# Designing a minibinder against a Spirosoma recombinase family protein

The surface covered by the binder lies mainly along one helix of the target, a recombinase family protein from Spirosoma. It runs from a hydrophobic stretch to a charged one, with neighbouring helices, strands and loops forming its rim. Every structure and binding outcome described here comes from computation, and none from experiment.

Target sequence: MIPVALFVRVSTKEQAYSRQVADLTACADKQGYYIAHIIHETGSATKHSNVDRPELDKLLNLCRTKAIKKVLVTEFSRLGRRRSETPALMEVITEAGVSIYAHNLGLETLLANGKRNPVAGIVIAVMIEIDAMETERLSERIMSGLAEAQRRGKQLGRP

Starting binder: MDEAFRRVKESFKEHIRELNEKAQRGELSPRDIAELLEIARVLHRVVRRELRKATDRSDARRIVDDFRRIFR

In silico complex, binder last:
Amino acid sequence: MIPVALFVRVSTKEQAYSRQVADLTACADKQGYYIAHIIHETGSATKHSNVDRPELDKLLNLCRTKAIKKVLVTEFSRLGRRRSETPALMEVITEAGVSIYAHNLGLETLLANGKRNPVAGIVIAVMIEIDAMETERLSERIMSGLAEAQRRGKQLGRP
Amino acid sequence: MDEAFRRVKESFKEHIRELNEKAQRGELSPRDIAELLEIARVLHRVVRRELRKATDRSDARRIVDDFRRIFR
């Protein structure tokens, strides 16, 4: 049986935690996985969030020591407190030889033969690009608005 | 427009599922990858068009979150 960890992150509501665990447990049972660990992280990112994630550190140690072969999440974004964190964390886990399974997509980062899943790579790249467009578009809109106001100089209001 | 966006999202989701199954069997071809990339390019164009309408960070975040919700 393949040893897996469930990784669940919620804002402290027990019902949301229980639903994620139930969904991932049913998934693991259907696949015949052995749930060796259930790791849950509560709360929002703290001001010093880059260093204070003890439950994530536990997960990463399980990956490093090869105690698990897969990490199950409801969606990839559960790994990071911010969208920008998720790709780097996924890379660390995947490079350790541990697959990440996102239940919402039915998709995992490693194939059964241990090679990277190119479909997952494309999906992740799309998500990263769309998040970058969110930030880039807002910056462009602000700059465009300032440039347009300067060009017009509000000349309609000038005598 | 919402209907076209929804169709593109459903097509992407369906293709992901189908191609992942091929990948797991070791049967994913270069043409399969090219097809998925083409759908991703369509999604990119649609999301960019919707983001042009965003007026602030909260609005842009909502548009991105709506896209991500199709995978639930």

The binder has three helices and 72 residues, so any residue numbered above 72 belongs to the target. Each design makes substitutions in the parent sequence, meaning the best binder so far, and is compared with it.

1. With Arg57 to Lys, Asp65 to Glu and Arg72 to Glu, predicted binding is essentially unchanged. The two conservative substitutions in helix 3 preserve packing on target Leu138 and a salt bridge to target Arg83. At the binder's tail, Glu72 trades a salt bridge with target Glu75 for a like-charge approach, but also removes one near Arg78, so the effects may offset. The parent sequence stays.

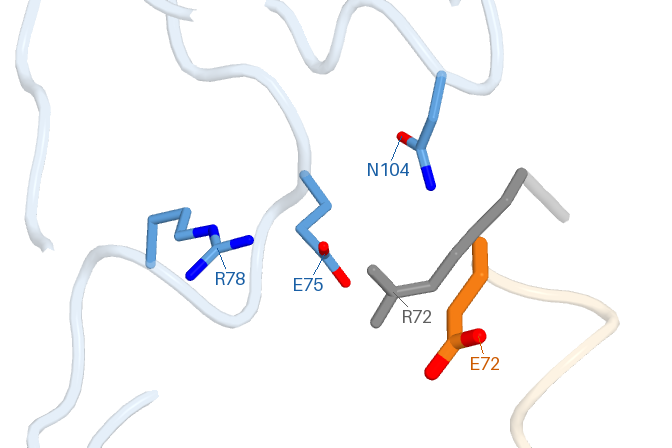
Arg72 to Glu near target Glu75, Arg78 and Asn104, with the old side chain gray, the new one orange and target residues blue. The close-ups each come from a single predicted structure, whose polar contacts are dashed; some don't hold up in repeat predictions, and the text doesn't count them.

2. Arg52 to Tyr and Asp56 to Ile reduce predicted binding. Position 52 in helix 2 now packs against target Arg137 instead of making a backbone hydrogen bond, while loop position 56 has no lasting contact in either form. Binder Asp65 also loses its salt bridge to Arg83, so weaker polar anchoring may be responsible.

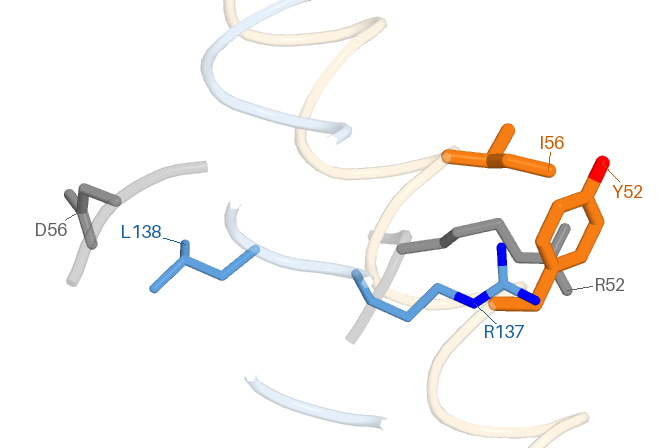
Arg52 to Tyr and Asp56 to Ile, with target Arg137 and Leu138.

3. After Arg57 to Phe and Arg61 to Leu, predicted binding is greatly reduced. No reliable placement of the binder emerges, so new contacts cannot be read. In the parent sequence, Arg57 lies against target Leu138 and Arg61 pairs with Glu134. Hydrophobic replacements plausibly suit this charged end of the site poorly.

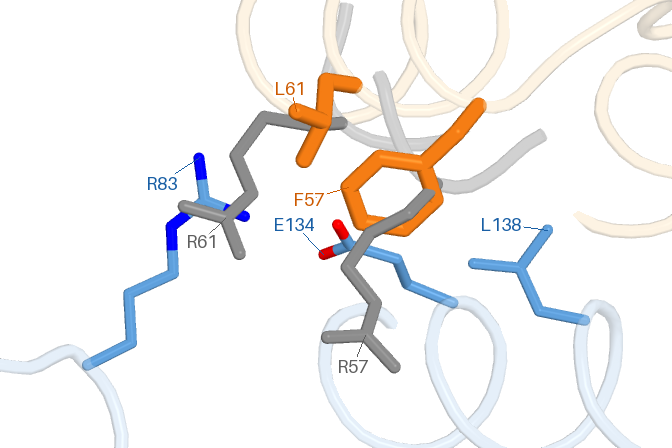
Arg57 to Phe and Arg61 to Leu, overlaid on the earlier pose beside target Arg83, Glu134 and Leu138.

4. Combining Arg17 to Ile with Arg68 to Trp greatly improves predicted binding. In helix 3, Arg68 pairs with target Asp131 but sits near the like charge of Arg83. Trp68 gives up both interactions and packs on Arg83 and Met127, where a broad ring can cover nonpolar atoms. Ile17 in helix 1 only grazes target Leu105, although binder Lys13 now packs there. Trp68 seems the likelier contributor, but is not tested alone. This design becomes the parent sequence.

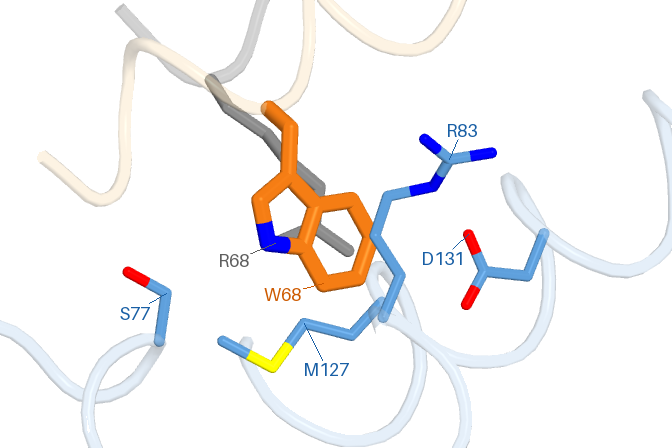
Arg68 to Trp among target Ser77, Arg83, Met127 and Asp131.

5. Predicted binding is reduced by Leu37 to Ile and Ala40 to Met, both in helix 2. Met40 reaches target Val126 more fully than alanine does, but Ile37 largely withdraws from Ile122, and binder Leu36 loses Val119. Added bulk at one spot may unsettle the packing beside it.

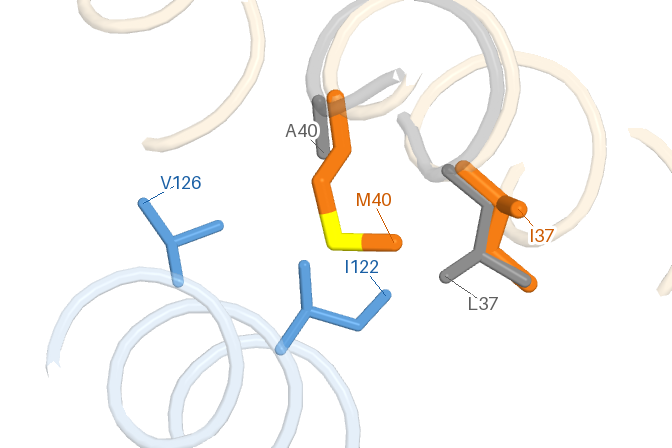
Leu37 to Ile and Ala40 to Met, facing target Ile122 and Val126.

6. Next, Phe12 to Tyr and Phe67 to His together reduce predicted binding. Both phenylalanines, in helices 1 and 3, rest on target Val126, and Phe67 also covers Ile130. Tyr12 merely brushes Val123, and His67 scarcely reaches Ile130. This hydrophobic patch probably offers little to the more polar rings.

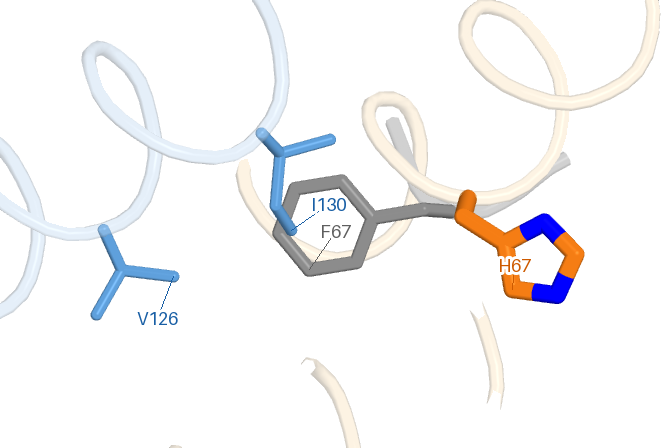
Phe67 to His beside target Val126 and Ile130.

7. Leu37 to Lys and Thr55 to Ile leave predicted binding about the same. Lys37 still packs on target Ile122, presumably through the hydrocarbon part of its side chain, and loop position 55 stays marginal to Arg141. The parent sequence is retained.

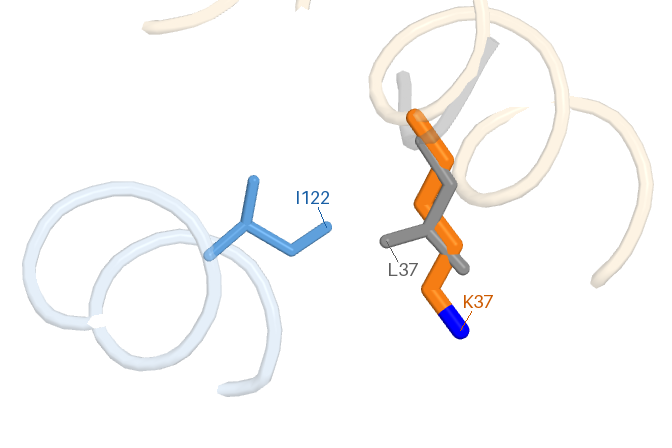
Leu37 to Lys next to target Ile122.

8. For Gln24 to Tyr, Arg48 to Lys and Ile70 to His, predicted binding is reduced. Tyr24 in helix 1 keeps the hydrogen bond to target Glu108 and adds packing there and on Leu111. However, Lys48 in helix 2 lacks arginine's salt bridge to Glu136, and His70 in helix 3 loses light contact with Asn104 and Leu105. These losses may outweigh the gain.

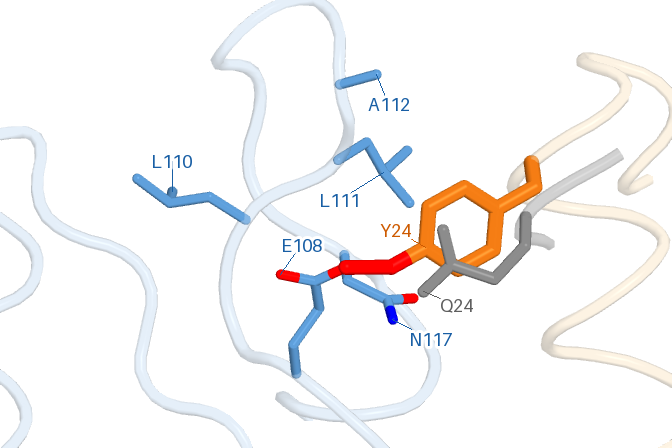
Gln24 to Tyr, with target Glu108, Leu111 and Asn117.

9. Phe12 to Glu and Ala40 to Gly bring a large reduction in predicted binding. Glu12 abandons target Val126, and Gly40 keeps only a faint contact with it. A carboxylate is a poor partner for valine, and glycine may also loosen helix 2.

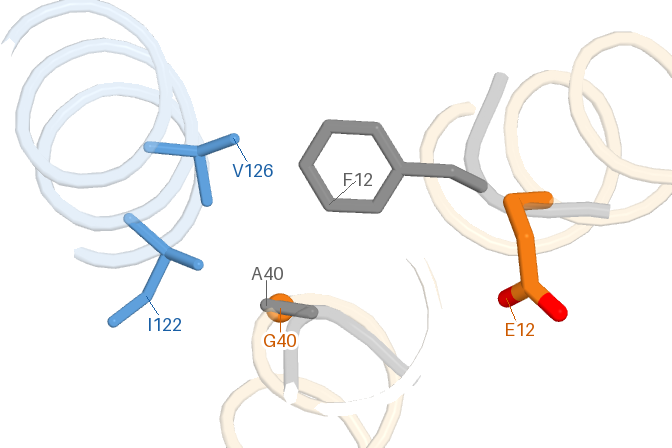
Phe12 to Glu and Ala40 to Gly near target Ile122 and Val126.

10. With Arg48 to Val, Val64 to Leu and Arg72 to Tyr, predicted binding is sharply reduced. Val48 cannot form the salt bridge to target Glu136 and hardly reaches Met133. Leu64 in helix 3 leaves Arg83 for Ile130 and Met133, while Tyr72 keeps the tail's contacts and adds Ser77. The lost charge pair and shifted packing are both plausible causes.

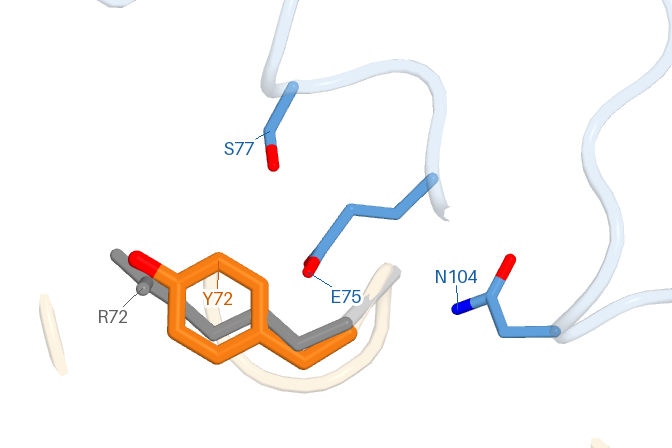
Arg72 to Tyr beside target Glu75, Ser77 and Asn104.

11. Lys53 to Gln, Ala54 to Gln and Arg72 to Thr yield reduced predicted binding. Position 53 stays clear of the target, and Thr72 preserves contact with Glu75 and Asn104. The visible loss is the backbone hydrogen bond from loop position 54 to target Arg141, which suggests that the loop's shape matters.

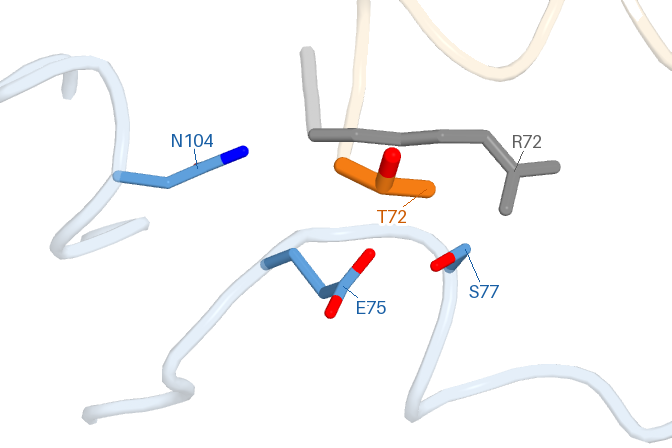
Arg72 to Thr beside target Glu75, Ser77 and Asn104.

12. Predicted binding is improved with Leu19 to Tyr, Glu35 to Arg and Ile70 to Val. Position 19 in helix 1 still just brushes target Val119, position 35 in helix 2 makes no persistent contact, and Val70 skims Leu105. Binder His44 gains packing on Glu129, but so it does in several poorer designs, leaving the improvement unexplained by contacts. All three substitutions enter the parent sequence.

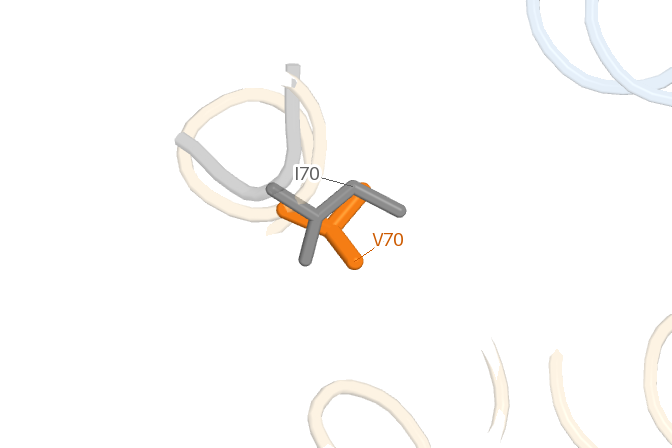
Ile70 to Val, with no target residue near enough to be drawn.

13. Leu36 to Phe and Val64 to Ile leave predicted binding effectively unchanged. Position 36 in helix 2 still covers target Val119 and Ile122, and position 64 still meets Arg83, Ile130 and Glu134. Both sites seem to accept a larger hydrophobic residue that keeps the same partners. The parent sequence stands.

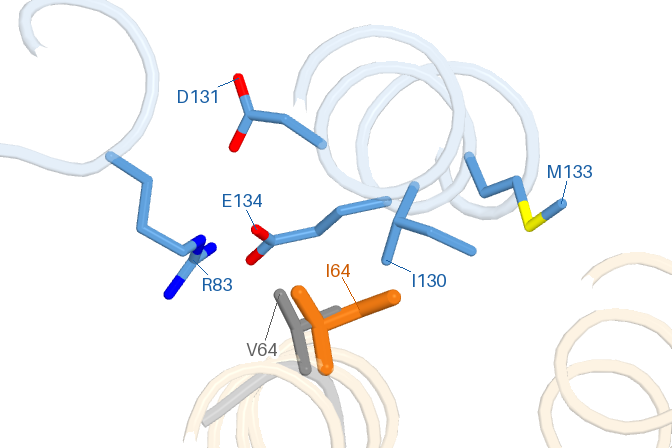
Val64 to Ile among target Arg83, Ile130 and Glu134.

14. Following Ala23 to Arg and Val70 to Ser, predicted binding is greatly reduced. Arg23 in helix 1 gains packing on target Leu111 and Asn117 and a hydrogen bond to the latter. Yet binder Gln24 loses Glu108, Leu28 loses Pro118 and Leu36 loses Val119, as though the long side chain displaces its neighbours. Ser70 also drops its light contact with Leu105.

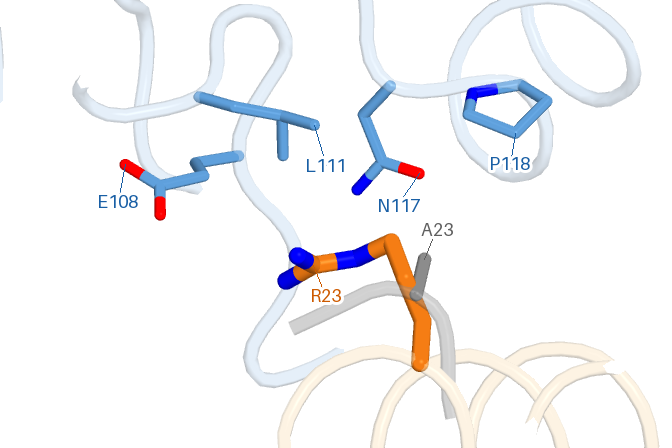
Ala23 to Arg, with target Glu108, Leu111, Asn117 and Pro118.

15. Leu36 to Asn, Val64 to Lys and Phe71 to Asn also greatly reduce predicted binding. Lys64 gains a salt bridge to target Glu134 and a hydrogen bond to the Asp131 backbone. However, Asn36 loses Val119, and Asn71 in helix 3 gives up the ring's packing on Val123 and Met127. New polar bonds apparently cannot replace that hydrophobic cover.

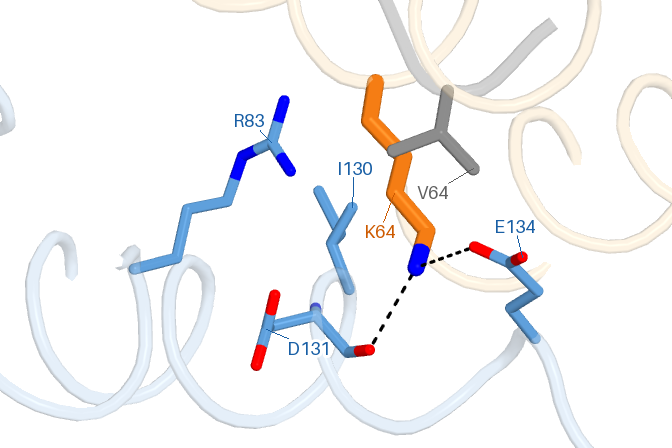
Val64 to Lys among target Arg83, Ile130, Asp131 and Glu134.

16. Predicted binding is much reduced with Phe12 to Asn, Ile16 to Trp and Ile33 to Leu. Asn12 loses target Val126, while Leu33 in helix 2 keeps Pro118. Trp16 in helix 1 adds Ile122 to its contacts with Val119 and Val123, but binder Phe71 loses Met127. Either the missing phenylalanine or crowding by tryptophan could contribute.

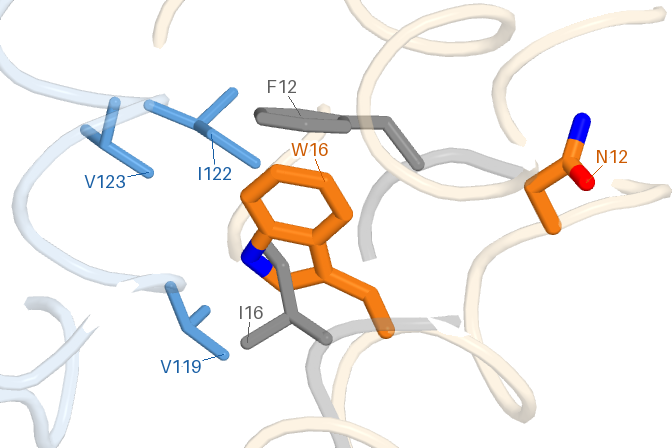
Phe12 to Asn and Ile16 to Trp near target Val119, Ile122 and Val123, with the old binder overlaid on the new pose.

17. Leu28 to Val, Trp68 to Val and Phe71 to Ala cause a large reduction in predicted binding. Loop residue Val28 hardly reaches target Pro118, Val68 only skims Arg83, and Ala71 leaves Val123. Neither of the last two covers Met127. All remain nonpolar, suggesting that size matters as well as hydrophobicity.

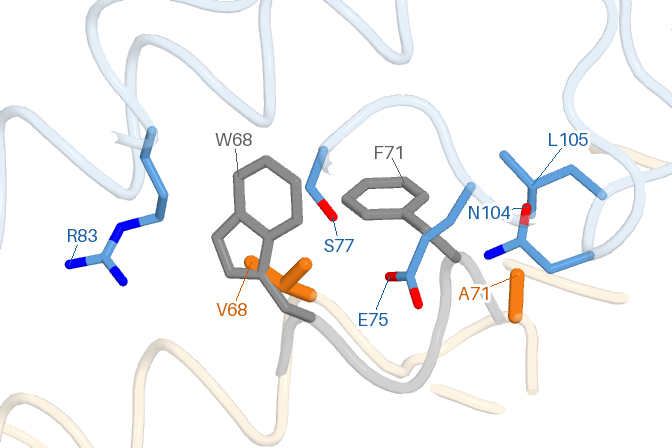
Trp68 to Val and Phe71 to Ala near target Arg83, Asn104 and Leu105, with the old binder overlaid on the new pose.

18. With Leu36 to Asp, Leu37 to Tyr and Phe71 to Tyr, predicted binding is severely reduced. The model finds no dependable pose. In the parent sequence these positions cover target Val119, Ile122, Val123 and Met127, where burying a charge or hydroxyl would probably be costly.

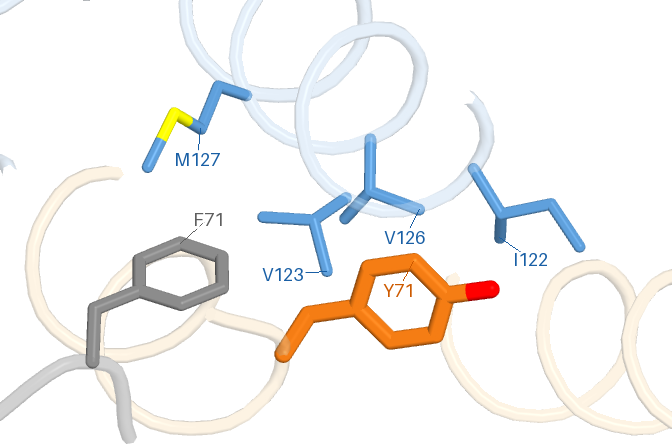
Phe71 to Tyr, overlaid on the earlier pose beside target Ile122, Val123, Val126 and Met127.

19. Asn20 to Gly, Phe67 to Met and Arg72 to Glu improve predicted binding. Gly20 in helix 1 gives up hydrogen bonds to target Gly106 and Asn117, but binder Ile16 and Ile17 now pack on Leu105, perhaps because the helix can settle closer. Met67 stays on Ile130 while leaving Val126. Glu72 swaps the Glu75 salt bridge for a like-charge approach and makes a backbone hydrogen bond to Asn104. No substitution can be credited alone, and all three are carried forward.

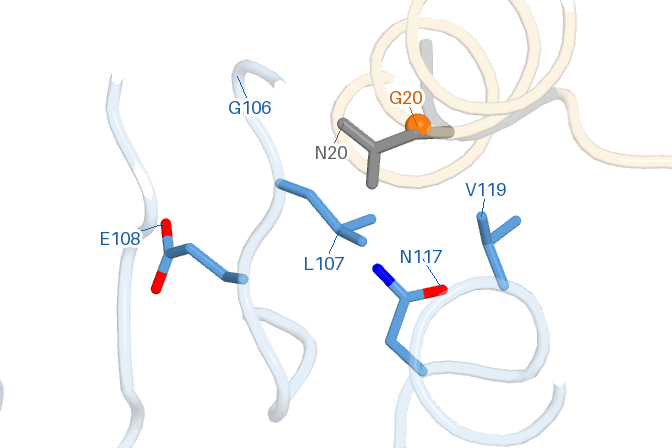
Asn20 to Gly near target Gly106, Leu107, Asn117 and Val119.

Design 19 is the best overall, with a confidently modelled interface and predicted binding greatly improved over the start. It combines the substitutions from designs 4, 12 and 19.

Final binder: MDEAFRRVKESFKEHIIEYGEKAQRGELSPRDIARLLEIARVLHRVVRRELRKATDRSDARRIVDDMWRVFE

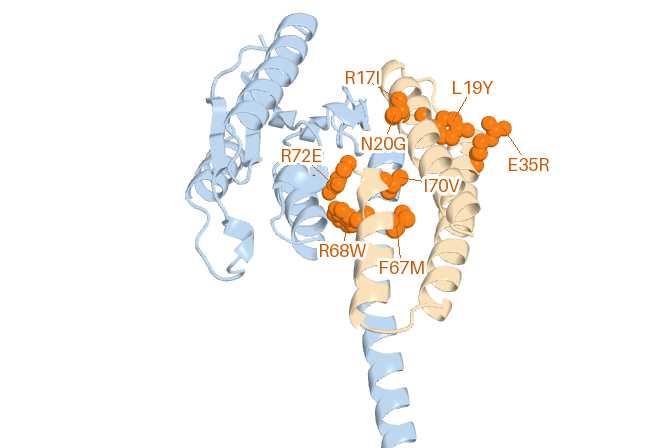
The final complex, with the target pale blue, the binder pale orange and substituted side chains as orange spheres.

Because substitutions arrive in groups, lessons for single positions remain inferences. The predictions favor continuous hydrophobic cover of the target helix from Pro118 to Met133, supplied by binder Phe12, Ile16, Leu28, Leu or Phe at 36, Val or Ile at 64, and Met or Phe at 67. They favor large aromatics, Trp68 and Phe71, over target Met127, and nonpolar packing from helix 1 on Leu105. At the rim, they favor binder Arg48 with target Glu136, Arg61 with Glu134, an acid at 65 with Arg83, and Gln24 with Glu108.

The predictions disfavor polar replacements at binder positions 12, 36 and 71, small residues at 68 and 71, and paired hydrophobic replacements at 57 and 61. Extra bulk at 16, 23 or 40 also warrants caution, since it appears only in designs that lose neighbouring contacts.